# A nanobody against a DUF7344 protein from Halomicroarcula marina

An arginine stood on a helix of the target, the DUF7344 domain-containing protein from Halomicroarcula marina, with leucine, methionine and histidine for neighbors. Such a side chain offers a partner positive charge, hydrogen-bond donors and a flat face for packing.

Target sequence: MTNGLSRTEQYSLLSSPERRATMHALAGRTSSVALADLAATLVEDDRWPSDDDGDRRIAATLHHIHLPKMDAVDIIDYDADANVVDPVPEAARATDSPR

Starting nanobody, 123 residues: QVQLVESGGGLAKPGGSLRLSCVATGTIGLILDMGWYRQAPGKDRELVAEIEANGDTKYADSVKGRFTISRDDAKNAVYLQMSDLKSEDTAVYYCNINLFVRRGGTWVVDSYWGQGTRVTVSS

A model of the two together, with the target as the first chain:
Amino acid sequence: MTNGLSRTEQYSLLSSPERRATMHALAGRTSSVALADLAATLVEDDRWPSDDDGDRRIAATLHHIHLPKMDAVDIIDYDADANVVDPVPEAARATDSPR
Amino acid sequence: QVQLVESGGGLAKPGGSLRLSCVATGTIGLILDMGWYRQAPGKDRELVAEIEANGDTKYADSVKGRFTISRDDAKNAVYLQMSDLKSEDTAVYYCNINLFVRRGGTWVVDSYWGQGTRVTVSS
């Protein structure tokens, strides 16, 4: 089983410093993370590229840009109505529990 | 399983050049960053150069202006062009790749190392 992403998808995902920082912040987590909590983590994270972004600006950027892109390639599940990120997407659970 | 295959080392004279190559094979996750480290006899392993997924680079002060790191994501490869070699560059050079991989239902950052390629700079 390959990693499940094409090379084009991998490049698009990882070309953004914001998405790389977000992936580092979510690494190893198994339970859902509220958008506000993720943003609070990232405001203190040196990997986040803008040093003057507050947690409200970070949350808006994650909500509108990064989490939807990450969700679209199935590395996380983002519930945009609830503002909740599941770092273990349903697609990954289906792969871990084959038919 | 990920395996790293290094090549390009060998013997050089001071002022000479070598090009190191490292190719990752196996089940490759998402490559976050790649780098070269070196270890001289009796010394600790030290960072030489690192390149991130977006192309950003970092170099040890001792090699700035002489060494250039590059990556080829289509080949899962990282290269180190070494120019103006000095005797103090003599070491075993190790390639390093950091991956974002899925393990036990979660995504983690995992690190892989090559077996090393010897570079000897002597007159």

All structures and all effects on binding were computed rather than measured. Each design was made from the best one so far, called the baseline, and compared with it. The starting nanobody could not be placed on the target with confidence.

## The binding loops, CDR1 to CDR3

For the Arg102Leu/Thr106Val/Val108Leu variant, the predicted strength of binding stayed about the same. These changes made CDR3 more hydrophobic, but the binder's placement remained uncertain, leaving no contacts to interpret. They were not kept.

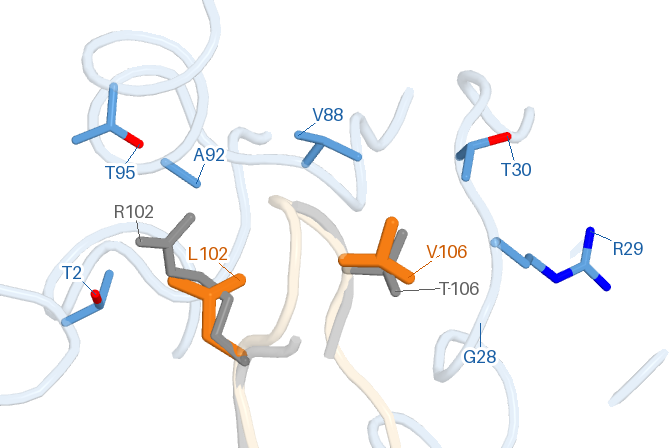
Arg102Leu and Thr106Val near target Gly28, Thr30, Val88 and Ala92, with old side chains in gray, new ones in orange and target residues in blue. Only one of the repeated predictions is pictured each time, with dashes for its possible hydrogen bonds; some don't hold up in repeat predictions, and the text doesn't count them.

All told, the Glu52Trp/Phe100Val/Trp107Thr variant was predicted to bind the target more weakly. It added an aromatic side chain to CDR2 and replaced those of Phe100 and Trp107 in CDR3 with small branched ones. No reliable pose explained the decline, and the baseline stood.

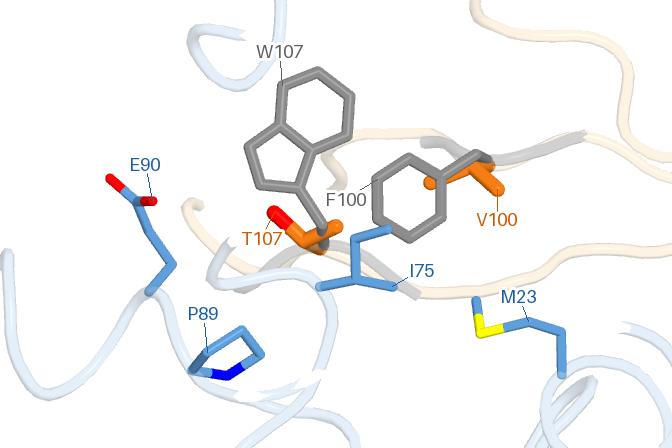
Trp107Thr and Phe100Val near target Met23, Ile75 and Pro89, with the old binder laid onto the new pose.

The Gly29Ala/Ala53Arg/Phe100Leu variant engaged the target less strongly than the baseline did, as modelled. CDR1 lost a flexible glycine, CDR2 gained a positive charge and CDR3 again lost a ring. The pose was still unresolved, so the cause was unclear, and the design was dropped.

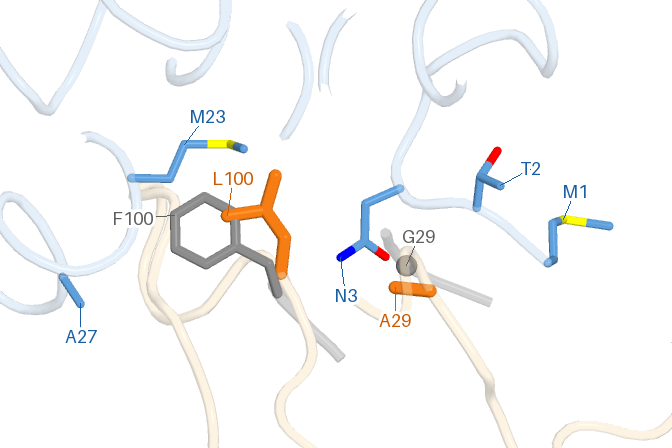
Phe100Leu and Gly29Ala with target Met1, Thr2, Asn3, Met23 and Ala27.

The Thr106Val mutant was expected to bind the target more avidly than the baseline. A defined pose emerged, in which Val106 of CDR3 rested against Gly28 and Thr30 in a target loop. Valine has threonine's shape with a methyl in place of the hydroxyl, so it was probably easier to bury there. The same change had brought no gain alongside Arg102Leu/Val108Leu, which may have offset it. This design became the baseline.

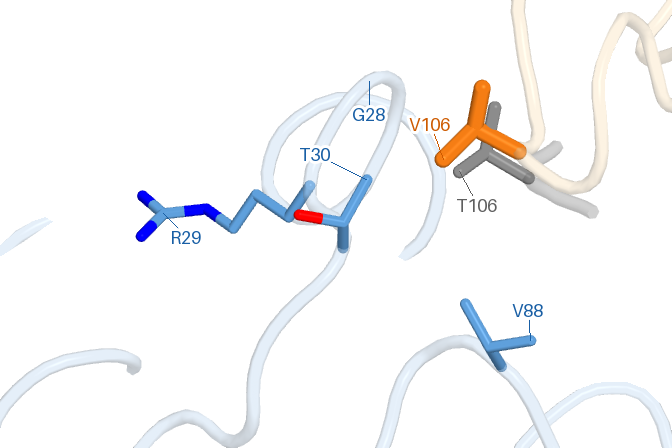
Thr106Val beside target Gly28, Arg29, Thr30 and Val88.

## The helical face around target Arg20 and His24

Once Gly29Tyr/Leu32Asp/Ala53Pro was introduced, the predicted interaction strengthened greatly. In CDR1, Leu32 had simply lain against target Arg20, whereas Asp32 formed a salt bridge with it and a hydrogen bond to target His24. Tyr29 made a backbone hydrogen bond to target Gln10, which the glycine had only grazed. In CDR2, Pro53 kept the alanine's contact with target Leu14 and also reached Arg20.

Nearby, binder Leu30 settled onto target Leu13 and Leu14, and binder Asp33 paired with Arg20, although framework Asp73 lost its backbone hydrogen bond to target Arg7. Charge complementarity plausibly helped, but this design alone could not apportion the credit. All three changes were carried forward.

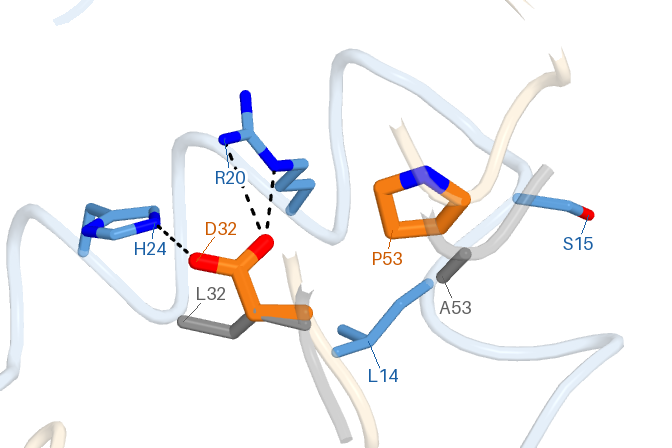
Leu32Asp and Ala53Pro with target Leu14, Ser15, Arg20 and His24.

For the Val109Leu variant, the computed strength of binding persisted with little difference. This CDR3 position only brushed target His24, whether valine or leucine, so the added carbon apparently found little to do. Binder Leu30 picked up a contact with target Met23, but the change was not kept.

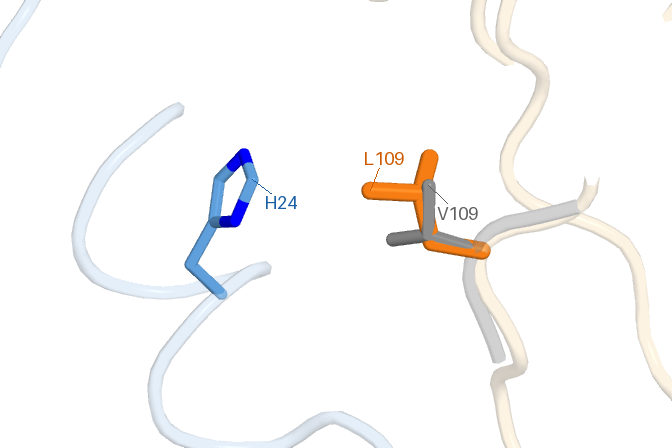
Val109Leu beside target His24.

All told, the Asp32Ser variant bound the target far more weakly in the prediction. The salt bridge to target Arg20 and the hydrogen bond to target His24 disappeared, and the serine scarcely reached target Leu14 and Arg20. Binder Asp33 lost its own salt bridge to the arginine as well. This single change isolated position 32 and suggested that a short, neutral hydroxyl could not replace the carboxylate, which may also have held the adjoining loop in place. Asp32 stayed.

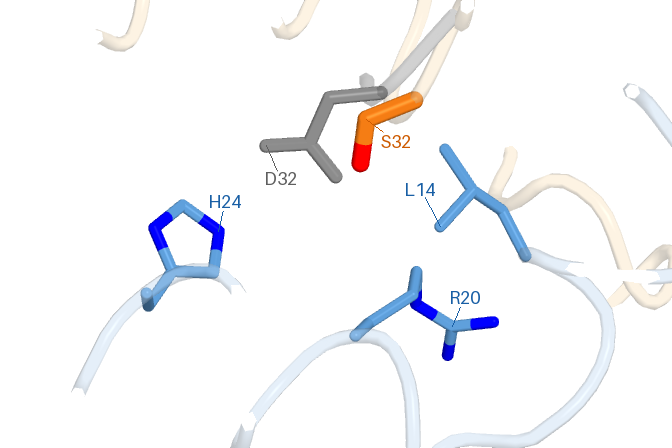
Asp32Ser with target Leu14, Arg20 and His24.

The Ile31Pro/Asp33Leu/Phe100Gln variant was predicted to engage the target far less strongly than the baseline did. Previously, binder Ile31 had skimmed target Leu14, Asp33 had paired with target Arg20, and Phe100 had covered target Leu14, Met23 and His24. Afterward no dependable pose remained. A polar glutamine may have suited that largely nonpolar patch poorly, or proline may have distorted CDR1, but the effects could not be separated. None of the changes was retained.

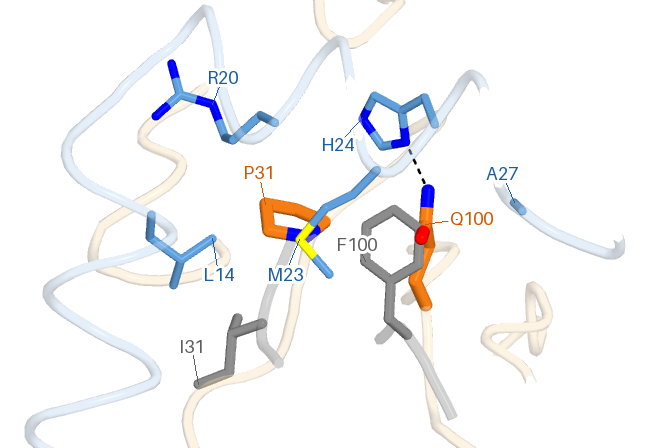
Phe100Gln and Ile31Pro with target Leu14, Arg20, Met23 and His24.

## The target's leucine patch and the rim of the site

The Leu30Thr mutant was expected to bind less avidly than the baseline. Leu30 of CDR1 had nestled among target Leu5, Leu13 and Leu14, while threonine reached only Leu14. The shorter, more polar side chain probably buried less of this hydrophobic surface, and the leucine was kept.

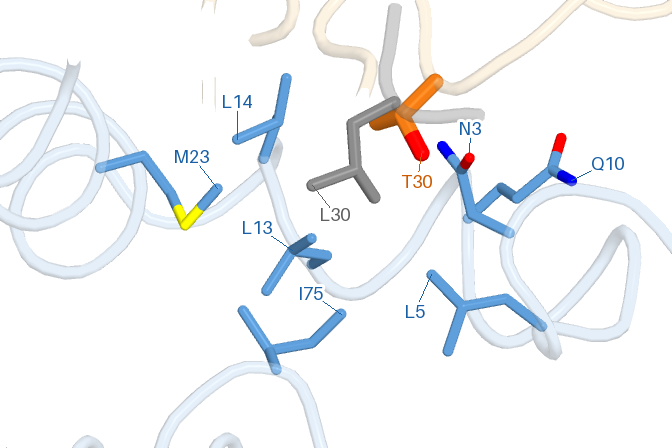
Leu30Thr among target Leu5, Leu13, Leu14 and Ile75.

Once Thr27Arg was introduced, the modelled interaction persisted essentially unaltered. Neither residue at this CDR1 position made a lasting contact with the target, which likely explained why extra length and charge mattered so little. The baseline stood.

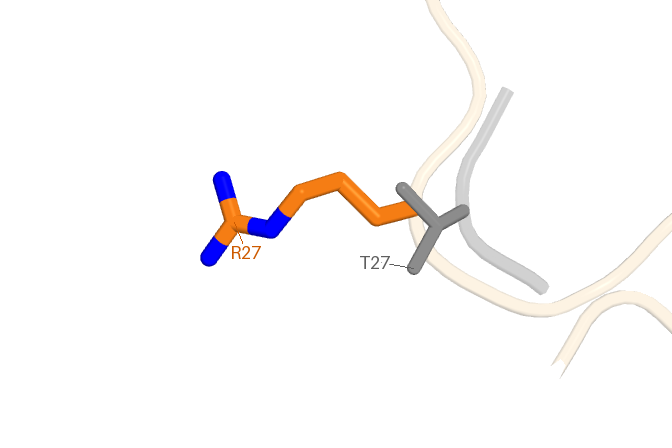
Thr27Arg, with no target residue close enough to be drawn.

For the Asp110Glu variant, the predicted strength of binding held about level. The change lengthened a CDR3 side chain while preserving its charge, and neither form touched the target consistently. It was not adopted.

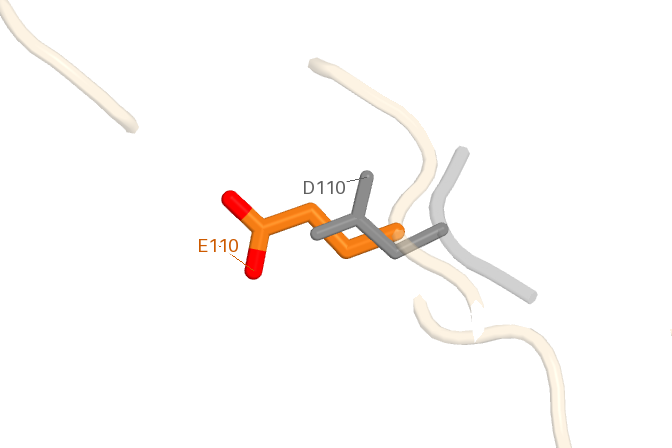
Asp110Glu, with no target residue near enough to appear.

## Loop contacts from target Gln10 to His24

All told, the Tyr29Trp/Asp33Thr/Phe100Tyr variant was computed to bind more weakly. Trp29 lacked the backbone hydrogen bond to target Gln10 and only grazed that residue and target Tyr11 and Val73. Thr33 met target Arg20 with a hydrogen bond in place of a salt bridge. Tyr100 still lay on target Leu14 and Met23, but bonded to the backbone of His24 instead of packing against it.

Elsewhere, binder Asp32 lost its hydrogen bond to His24 and binder Arg102 left target Pro89, while binder Glu52 gained packing against Arg20. The larger aromatics may have displaced their neighbors, though no single change could be blamed. The design was set aside.

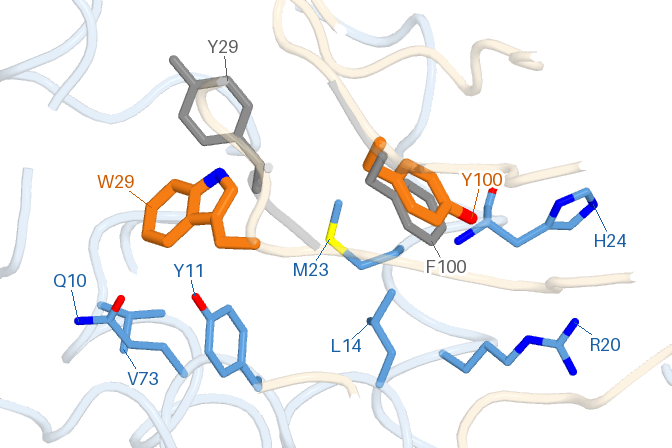
Phe100Tyr and Tyr29Trp with target Gln10, Tyr11, Leu14, Met23 and His24.

The Asp32Leu/Pro53Gly/Phe100Leu variant engaged the target far less strongly than the baseline did, by prediction. It removed the carboxylate that held target Arg20 and His24, the proline ring on target Leu14 and Arg20, and the phenyl ring over target Leu14, Met23 and His24. The binder could no longer be placed reliably. The result agreed with that of Asp32Ser, although a looser CDR2 and a smaller residue 100 could also have contributed. The baseline remained.

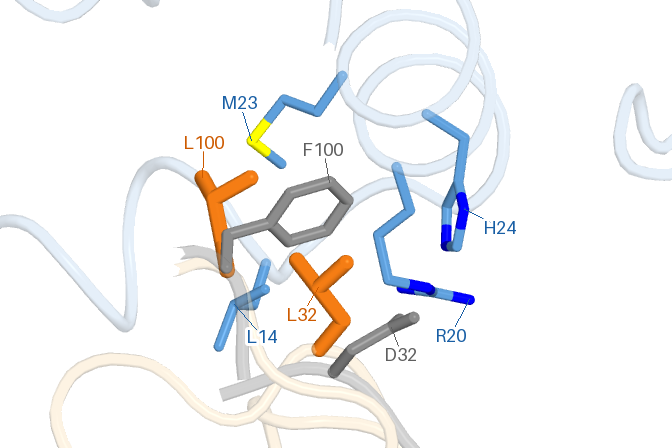
Asp32Leu and Phe100Leu with target Leu14, Arg20, Met23 and His24.

The Tyr29Phe mutant was expected to bind much as the baseline did. The backbone hydrogen bond to target Gln10 gave way to packing against target Gln10 and Ile75. The tyrosine hydroxyl thus seemed dispensable, but removing it brought no clear gain, and Tyr29 stayed.

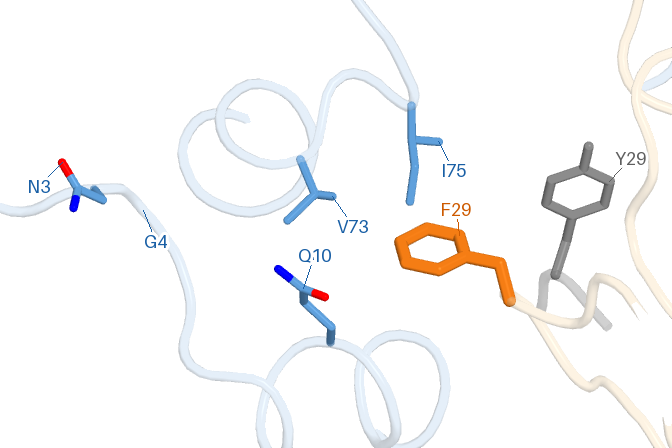
Tyr29Phe near target Gln10, Val73 and Ile75.

## Target Arg20 and the surface beneath CDR3

Once Asp33Ile/Glu52Tyr/Arg102Ile was introduced, the predicted interaction strengthened. Binder Asp33 had formed a salt bridge with target Arg20, and Glu52 of CDR2 with target Arg20 and Arg47. Ile33 and Tyr52 instead packed against Arg20, as Asp32 now did while keeping its salt bridge. In CDR3, Ile102 retained the old contact with target Ala92 but not that with Pro89. Binder Trp107 gained a hydrogen bond to the backbone of target Pro87, and framework Asp73 recovered its bond to target Arg7.

One reading was that, with Asp32 already answering the charge of Arg20, the rest of the arginine was better served by packing than by further carboxylates, which are costly to strip of water. The changes were not tested singly, however, and all three entered the baseline.

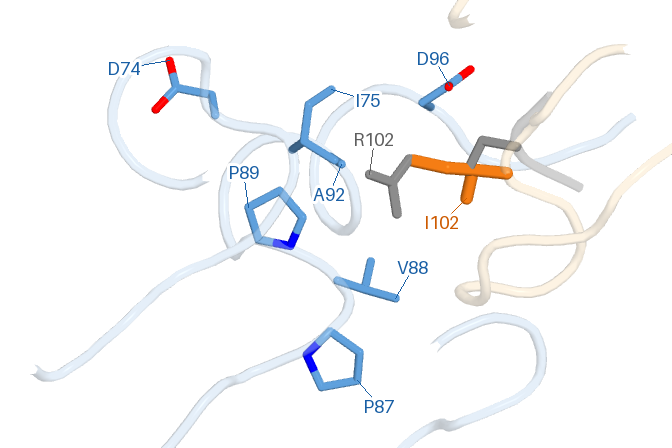
Arg102Ile near target Pro87, Val88, Pro89 and Ala92.

For the Ile28Met/Tyr29Phe/Gly105Asp variant, the computed strength of binding shrank. In CDR1, Met28 lost the isoleucine's faint contact with target Arg7 and Gln10, and Phe29 traded the bond to Gln10 for packing against target Ile75. In CDR3, Asp105 skimmed target Val88, as the glycine had, and also Pro89. Binder Leu30 and Val109 gained contacts with target Leu5 and His24, respectively, but Trp107 lost its bond to target Pro87. Since Tyr29Phe alone had been neutral in the previous baseline, the other changes were the likelier cause. None was kept.

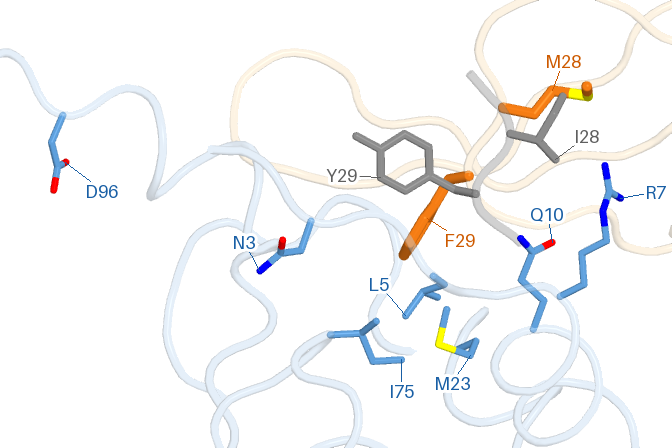
Tyr29Phe and Ile28Met with target Leu5, Arg7, Gln10 and Ile75.

All told, the Asn54Arg/Gly104Pro/Trp107Glu variant was predicted to bind far more weakly. Asn54 of CDR2 had rested on target Ser15, and Gly104 of CDR3 had made no persistent contact. Binder Trp107 had packed against target Met23, Ile75 and Val88 and hydrogen-bonded to the target backbone at Gly28, Ile75 and Pro87. The variant had no trustworthy pose and was discarded. Putting a charge in the indole's hydrophobic niche was a likely cause, though the bulky arginine or rigid proline could have shared in it.

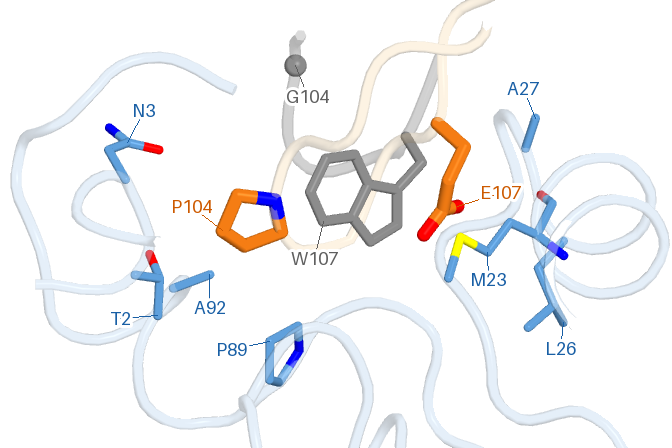
Trp107Glu and Gly104Pro with target Met23, Leu26, Ala27, Pro89 and Ala92.

## The surface around target Leu14

The Leu30Tyr/Tyr52Gln/Phe100Tyr variant engaged the target far less strongly than the baseline did, as modelled. Tyr30 kept target Ile75 and reached Leu5, but gave up the leucine's contacts with target Gln10, Leu13 and Leu14. Gln52 fell away from target Arg20, and Tyr100 held target Met23 while losing Leu14 and His24. Binder Ile33 also left Arg20, and Asp32 lost its hydrogen bond to His24, as in the earlier design containing Phe100Tyr. The new tyrosines may have been too large or polar for these sites, although their effects were not separated from that of Gln52. The baseline stood.

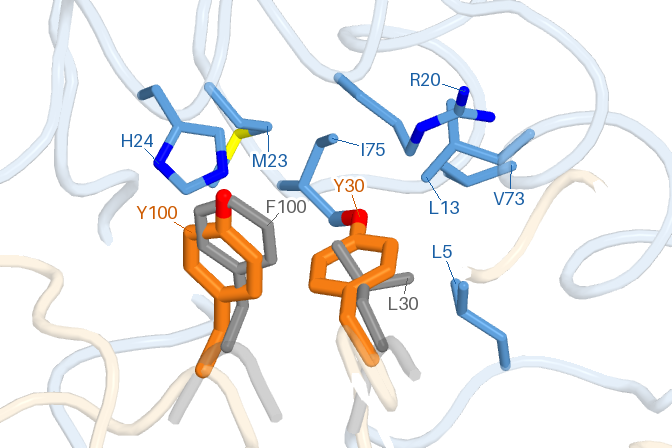
Leu30Tyr and Phe100Tyr with target Leu5, Leu13, Met23, His24 and Ile75.

## The interface as a whole

The best design overall was Gly29Tyr/Leu32Asp/Asp33Ile/Glu52Tyr/Ala53Pro/Arg102Ile/Thr106Val. It was predicted to bind far more strongly than the starting nanobody, through a confidently modelled interface.

Final sequence: QVQLVESGGGLAKPGGSLRLSCVATGTIYLIDIMGWYRQAPGKDRELVAEIYPNGDTKYADSVKGRFTISRDDAKNAVYLQMSDLKSEDTAVYYCNINLFVIRGGVWVVDSYWGQGTRVTVSS

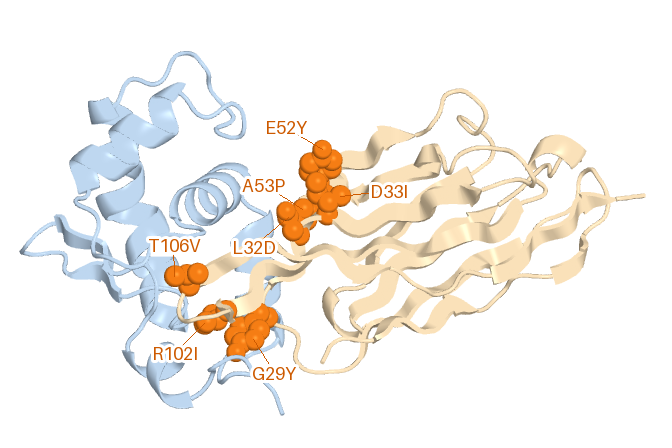
The whole final complex, with the target in pale blue, the binder in pale orange and the side chains that differ from the start as orange spheres.

The predictions favored a binder that met target Arg20 and His24 with a carboxylate at position 32, covered target Leu13 and Leu14 with a leucine at position 30, and set a small nonpolar valine at position 106 against target Gly28 and Thr30. Single changes supported each of these preferences. On the weaker evidence of combined changes, they also favored surrounding Arg20 with binder Ile33, Tyr52 and Pro53, keeping Phe100 over target Leu14, Met23 and His24, and keeping Trp107 among target Met23, Ile75 and Val88. Framework Asp73, Ala74 and Asn76 extended the interface to target Arg7 and Tyr11, but were never varied.

Binder position 29 accepted tyrosine or phenylalanine when changed alone, and the changes tried at the peripheral positions 27, 109 and 110 made little difference. The predictions argued against removing the charge at position 32 or putting a short polar residue at position 30, and every design that replaced Phe100 or Trp107 was expected to bind more weakly.